# Fitting a minibinder to a methyltransferase

A tryptophan sits in a loop of the target methyltransferase, among leucines, histidines and charged residues. This is the site addressed by a 75-residue helical minibinder. All structures and binding effects here come from computation, not measurement, and may be mistaken.

Target sequence: MKLNVGCGNHRTDGWTNMDIERNDEVKPDIQGDLMDLPDEIQGVTHVYLGHVLEHLALGTIAPALSKLWERCVPGVEIAVVGPDCDRARALDRAGRLYGIKLQDVVHGAGRWANDVHLWECTPGRLERVLRRSGVQDVRHVSIASAELSAWPVTSRVDWQCAMIASLEAKP

Starting binder: MLSSKDKKNEEEMLEKFEKYIEKYNKEKGIKETSREVVKIVEKFQEENPEFGSEKNKMALIRYEAYRLEKRALNE

Backbone model:
Amino acid sequence: MKLNVGCGNHRTDGWTNMDIERNDEVKPDIQGDLMDLPDEIQGVTHVYLGHVLEHLALGTIAPALSKLWERCVPGVEIAVVGPDCDRARALDRAGRLYGIKLQDVVHGAGRWANDVHLWECTPGRLERVLRRSGVQDVRHVSIASAELSAWPVTSRVDWQCAMIASLEAKP
Amino acid sequence: MLSSKDKKNEEEMLEKFEKYIEKYNKEKGIKETSREVVKIVEKFQEENPEFGSEKNKMALIRYEAYRLEKRALNE
Repeated sequence: MKLNVGCGNHRTDGWTNMDIERNDEVKPDIQGDLMDLPDEIQGVTHVYLGHVLEHLALGTIAPALSKLWERCVPGVEIAVVGPDCDRARALDRAGRLYGIKLQDVVHGAGRWANDVHLWECTPGRLERVLRRSGVQDVRHVSIASAELSAWPVTSRVDWQCAMIASLEAKP
Repeated sequence: MLSSKDKKNEEEMLEKFEKYIEKYNKEKGIKETSREVVKIVEKFQEENPEFGSEKNKMALIRYEAYRLEKRALNE
């Protein structure tokens, strides 16, 4: 199972797409919550987390991911994309956000009920959260990296960061 | 920039919200997703319509997100 967590309206063929919503725009294969994983999530070989973790309370993320890893096979491949608030601030100072508000990148736009961030995502914090969940092989990659072509990344903008990781079997 | 009246009103709102969220957490548990935080704030605003503006909604959401972040750093 190649799991696309929080797929939104970007359902990707060849993946098991999961989202908490099911409606006319959001059509997941499995309606499910990362905070309370459906039992059918098993034998996971690939985990993609695209703009998901910033919507969860920071202290809950590592425990939730630890439970997800129990549903995965040894050597599971992991990719995570989220905001890069450090990069966003640098782009803003350079006049290179091109009409995007810094506050929307950092805090969410607040246009829909779940479009708010509960913490400021940065490469360092994202890596730390992954390591606290039990992942040791974590690399920060450019959002433009060709390595991301194997993953259901839907857009690539300068204010995003990406992590590629894998998790070996429990000792 | 906020006026002196706006700063006093925001301070009163945050004080009332802090008591509200403490009671909510004791009764229903700490809610840990963006969707749940938004719903709690909307319910607070329904019960306290003097703070029902969109500007206040966003301020309350930012406040609760900050509290959840600080709680995580203390655990």

The binder meets the target through a loop and its second and third helices. Each step makes replacements in the current lead, the best design so far, and is compared with it.

## Step 1

What happens with E32T in the binder's loop, S34D in helix 2 and A65K in helix 3?

By the model, the variant is far less likely to bind. In the starting design, the backbones of binder E32 and S34 hydrogen-bond to target A57 and H55 respectively, and binder A65 rests against target L118. No reliable pose emerges for the variant. Putting charges into the snug places at 34 and 65 may be costly, but no replacement is tested alone.

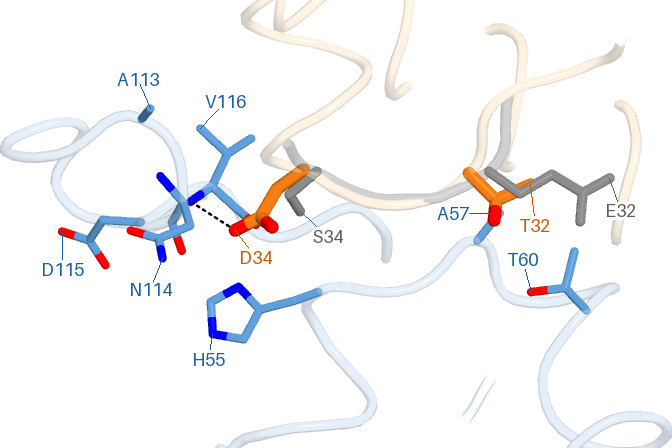
S34D and E32T near target H55, A57, T60 and V116, with old side chains gray, new ones orange and target residues blue. Dashes in these pictures mark polar contacts in a single prediction; only those that persist from model to model count as bonds in the text.

## Step 2

How does the starting design respond to R35K, R62K and A65P?

Binding becomes far less likely in the prediction. Binder R35 originally forms a salt bridge with target E21, and binder R62 lies against target H107. The variant cannot be placed with confidence. Both lysines preserve charge, whereas proline at 65 could distort helix 3 where it meets target L118.

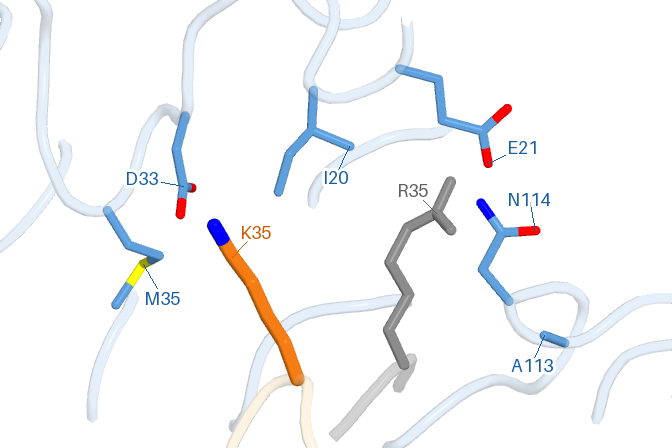
R35K, overlaid on the earlier pose, near target I20, E21 and N114.

## Step 3

What do I61F, R62K and E69D, all in helix 3, do together?

The model makes this design far less likely to bind. Binder I61 starts against target V116, while binder E69 touches target W119 and pairs with target R125. The new pose is too uncertain to read. Phenylalanine may crowd the interface and aspartate may fall short of the arginine, but neither explanation is established.

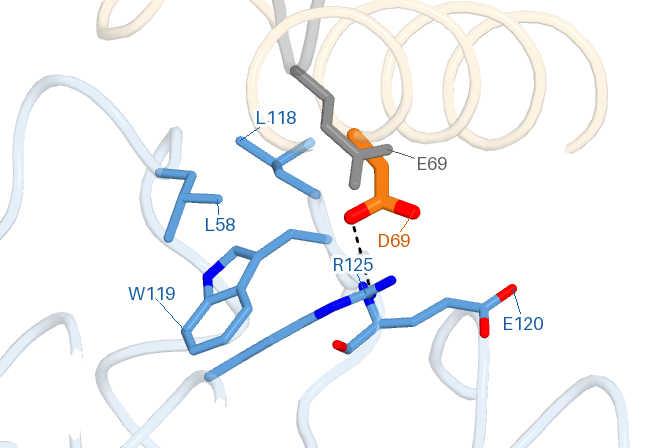
E69D beside target L118, W119, E120 and R125.

## Step 4

What follows from K57F alone, in helix 3?

The design is more likely to bind, by the model, and becomes the current lead. The lysine has no lasting target contact, but the phenylalanine lies against target R111. Binder E42 and E54 also gain salt bridges to that arginine, while binder R35 leaves target N114. An aromatic face suits arginine's flat, charged end, and removing a nearby positive charge plausibly helps too.

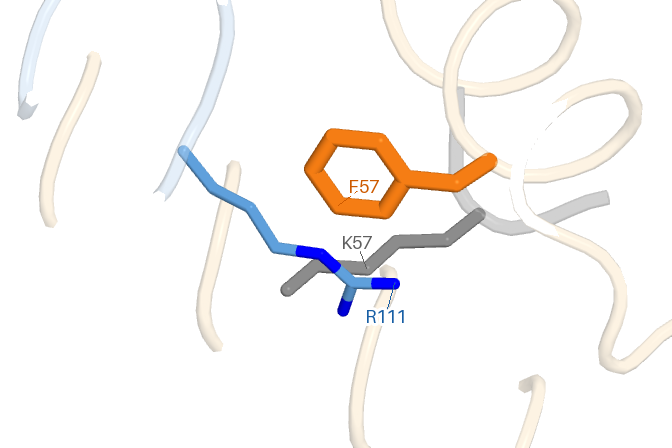
K57F beside target R111.

## Step 5

With F57 in place, how do T33W, R35K and E54W fare?

This combination is predicted to be far less likely to bind. In the current lead, binder T33 touches target L56, binder R35 pairs with target E21, and binder E54 pairs with target R111. No dependable arrangement is found for the variant. Tryptophan may be too bulky at 33, and it cannot supply the negative charge at 54.

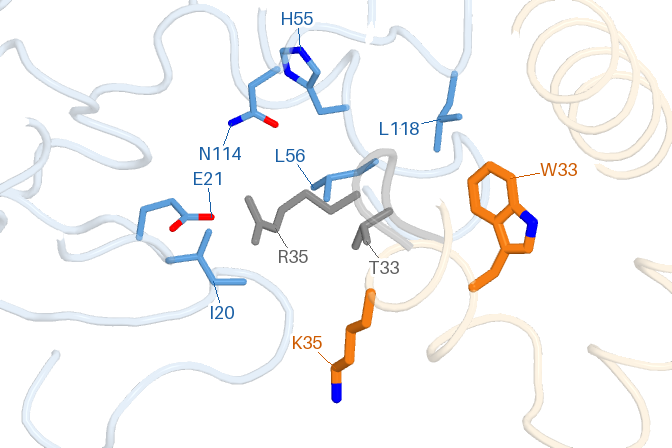
T33W and R35K, overlaid on the earlier pose, near target E21, H55 and L56.

## Step 6

What is the effect of E32D, E42P and L68Y?

The modelled chance of binding falls sharply. Beforehand, binder E32 and L68 both touch target A57, and binder E42 bridges to target R111. The variant's position is unresolved. Proline removes that acid and may disrupt helix 2, although the other replacements could share the responsibility.

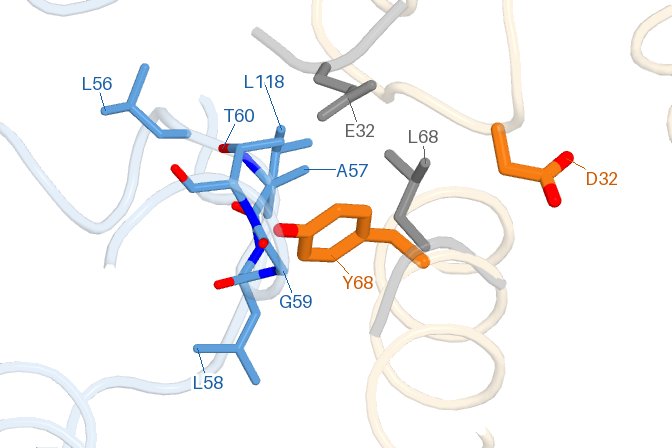
L68Y and E32D, overlaid on the earlier pose, near target A57, L58 and T60.

## Step 7

Where do E32Y, E42D and A72R take the design?

It is far less likely to bind, according to the model. The replacements alter residues that meet target A57 and T60, R111, and L58, respectively, and leave no trustworthy pose. A long, charged arginine seems poorly suited to the place where binder A72 meets a leucine, and aspartate shortens the reach of position 42. Their separate effects are unknown.

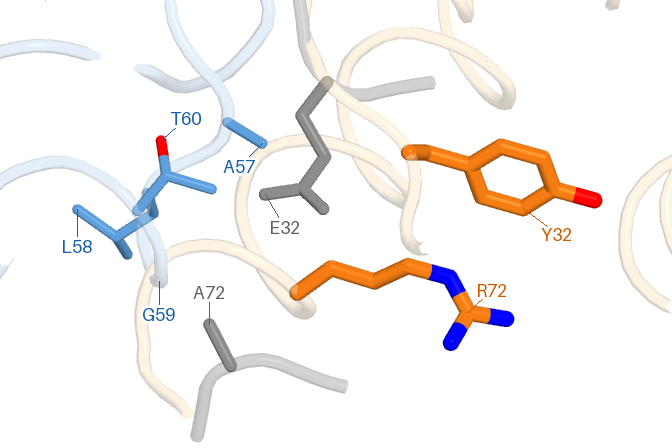
E32Y and A72R, overlaid on the earlier pose, near target A57, L58 and T60.

## Step 8

What comes of K31A and E32K in the loop, with E69Q in helix 3?

The model rates the variant more likely to bind, so all three replacements enter the current lead. Binder A31 grazes target A57, where the lysine had no steady contact. Binder K32 keeps the backbone hydrogen bond to target A57 and the contact with T60, and also reaches target M35.

Binder Q69 trades the salt bridge with target R125 for a hydrogen bond, lies against target W119 and bonds to the backbone of target E120. Its amide can both donate and accept hydrogen bonds. Binder L73 also meets target L58, while binder L68 leaves target A57. The gain belongs to the combination.

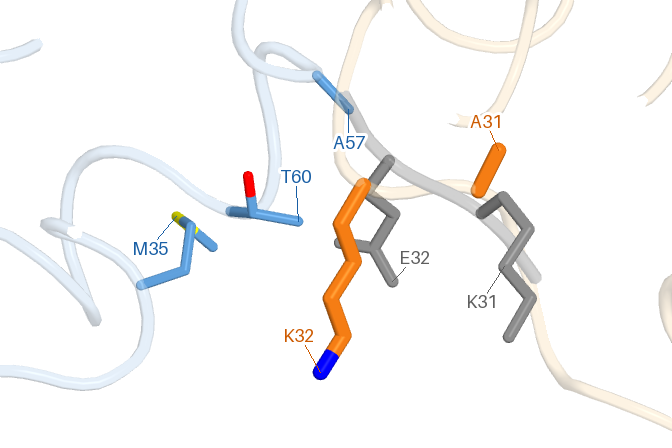
E32K and K31A beside target M35, A57 and T60.

## Step 9

How do S4P and Y20F in helix 1 work alongside S34A?

Binding is less likely in the model, and the current lead stands. Binder positions 4 and 20 make no sustained target contact before or after. Binder A34 preserves the serine's backbone bond to target H55 and its contacts with H55, V116 and L118, adding target A113. These contacts do not explain the decline.

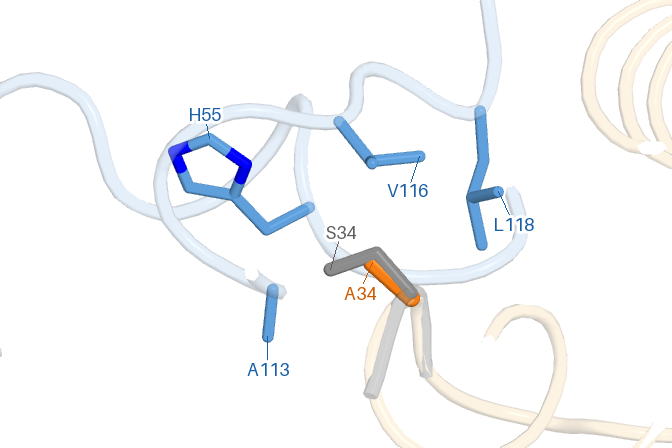
S34A among target H55, A113, V116 and L118.

## Step 10

What changes with R35H, E54R and R62K?

The result is less likely to bind, by the model. Binder H35 gives up the salt bridge to target E21 and meets A113 and N114 instead. Binder K62 still touches target H107 but lacks the arginine's hydrogen bond to target Q103. Binder R54 bonds to the backbone of target A109 and G110 instead of pairing with R111, which binder E42 and F57 also lose. The charge reversal may repel R111, though it is not isolated here.

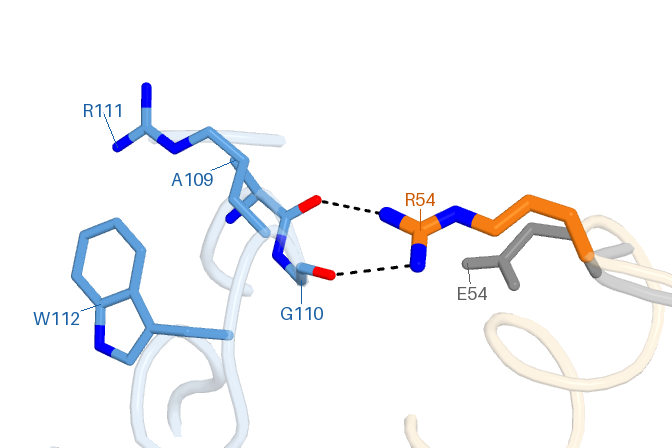
E54R near target A109, G110, R111 and W112.

## Step 11

How does the current lead take E42Y, E54I and F57M?

The prediction shifts toward a lower likelihood of binding. All three original residues engage target R111, and none of their successors holds a steady target contact. Binder Q69 also loses its bond to target R125, while binder R35 gains target N114. Uncharged side chains at 42 and 54 cannot form the salt bridges, a probable reason for the decline.

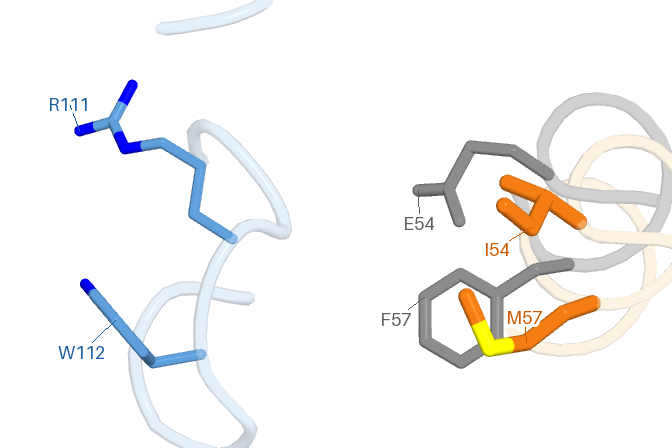
E54I and F57M near target R111 and W112.

## Step 12

What does R62A do on its own?

It leaves the design less likely to bind, by the model. Binder R62 lies against target H107 and hydrogen-bonds to target Q103, and alanine does neither. This single replacement suggests that the arginine's reach and polar tip are useful.

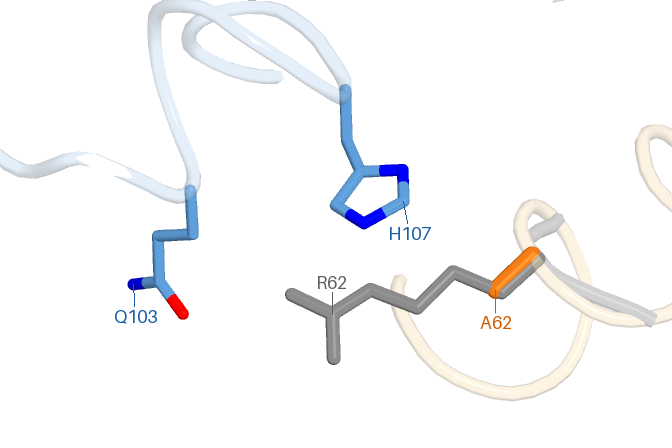
R62A near target Q103 and H107.

## Step 13

And what does S34A do on its own?

The model finds binding about as likely as before, so serine stays. Alanine keeps the backbone bond to target H55 and the same fit against H55, V116 and L118. The hydroxyl appears dispensable, which points toward the helix 1 replacements, alone or in combination with S34A, as the cause of step 9's decline.

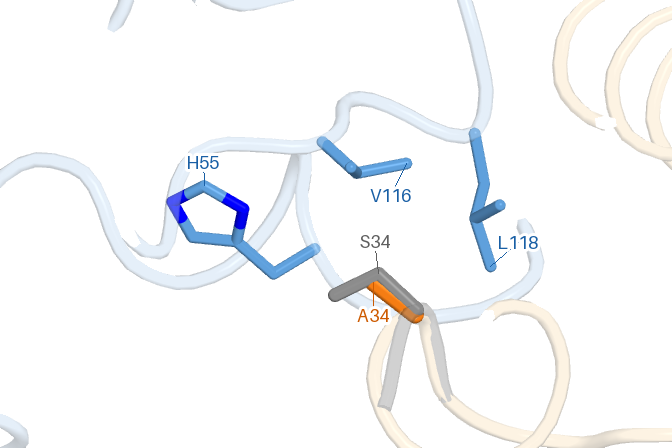
S34A beside target H55, V116 and L118.

## Step 14

What is the outcome of E54W alone?

By the model, the design is less likely to bind. The tryptophan touches target G110 in place of the glutamate's salt bridge with R111. Binder E42 and F57 lose R111 too, and binder Q69 loses its bond to target R125. As in steps 10 and 11, the whole R111 cluster comes apart, suggesting that the acid at 54 helps organize it.

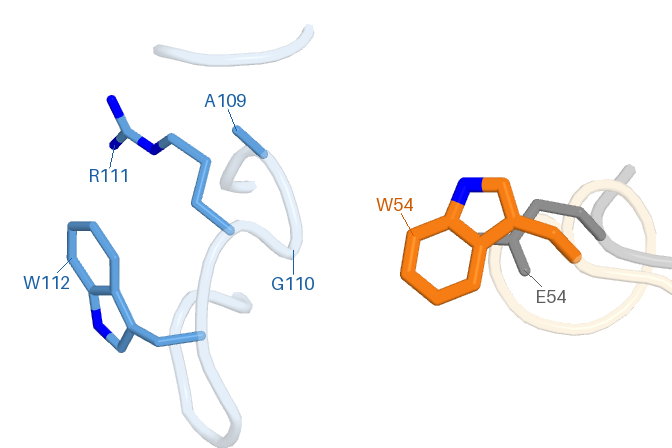
E54W near target A109, G110, R111 and W112.

## Step 15

What results from S34A, F57Y and Q69E?

The predicted likelihood of binding is essentially unchanged, and the replacements are not kept. Binder A34 retains the serine's contacts, and binder Y57 offers target R111 another aromatic ring. Binder E69 keeps target W119 and E120 while restoring a salt bridge to R125. That this reversal is tolerated cautions against crediting glutamine for step 8.

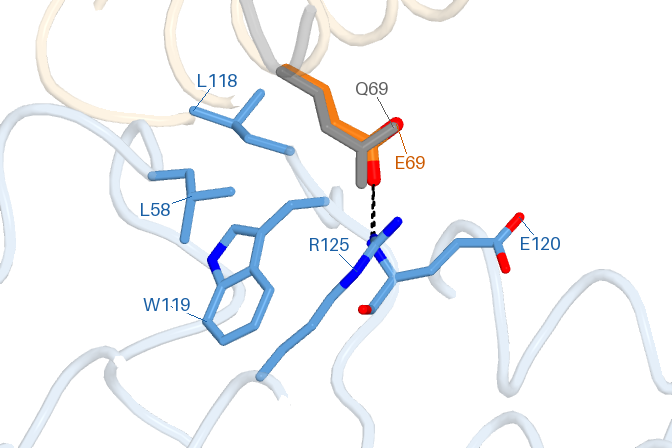
Q69E beside target W119, E120 and R125.

## Step 16

How do M58K, Y63F and K70D in helix 3 affect the design?

They make it more likely to bind, by the model, and the variant becomes the current lead. None of these positions has a steady target contact before or after. However, the unchanged binder Y66 now lies against target H107 and hydrogen-bonds to target E120. The replacements may adjust the helix or its surrounding charge, an indirect effect that cannot be assigned to any one of them.

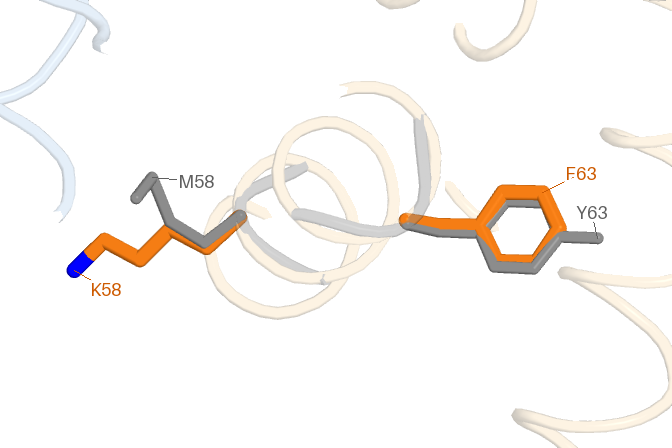
M58K and Y63F, with no target residue near enough to be drawn.

## Step 17

What happens with R35L, F57Y and R62V?

The model judges this variant less likely to bind, so it is set aside. Binder L35 touches target N114 but loses I20 and the salt bridge with E21. Binder V62 still meets target H107. Binder Y57 leaves target R111 and only brushes A113, and the salt bridges from binder E42 and E54 disappear. Binder L68 gains target L118 as binder V38 loses V116. Since tyrosine is tolerated in step 15, the lost arginines are the likelier cause.

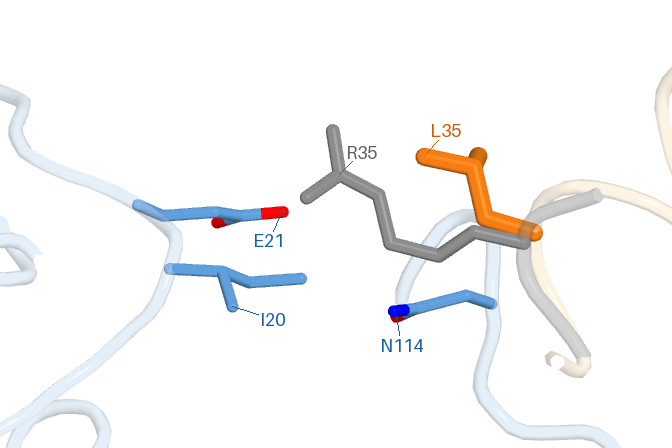
R35L near target I20, E21 and N114.

## What this target wants

The best design is that of step 16, carrying K31A, E32K, K57F, M58K, Y63F, E69Q and K70D. By the model, it is far more likely to bind than the start, and its interface is predicted with confidence.

Final binder: MLSSKDKKNEEEMLEKFEKYIEKYNKEKGIAKTSREVVKIVEKFQEENPEFGSEKNFKALIRFEAYRLQDRALNE

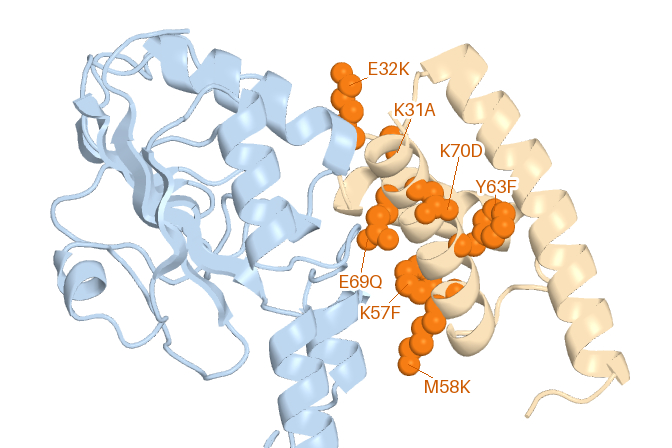
The final complex, with the target pale blue, the binder pale orange and side chains that differ from the start as orange spheres.

The predictions favor surrounding target R111 with glutamates at binder positions 42 and 54 and an aromatic ring at 57. They favor arginine at binder 62, against target H107, and, less directly, arginine at 35, opposite target E21. Binder Y66 joins target H107 and E120, while glutamine or glutamate at binder 69 suits target W119 and R125.

In the favored design, binder K32 and a small residue at 34, serine or alanine, make backbone bonds to target A57 and H55. Binder V37, V38, A65, A72 and L73 provide a nonpolar surface for target V116, L118 and L58.

The predictions argue most clearly against tryptophan at 54 and alanine at 62. More tentatively, because the evidence comes from combined replacements, they disfavor prolines in the contacting helices and large or charged side chains at 34, 65 and 72.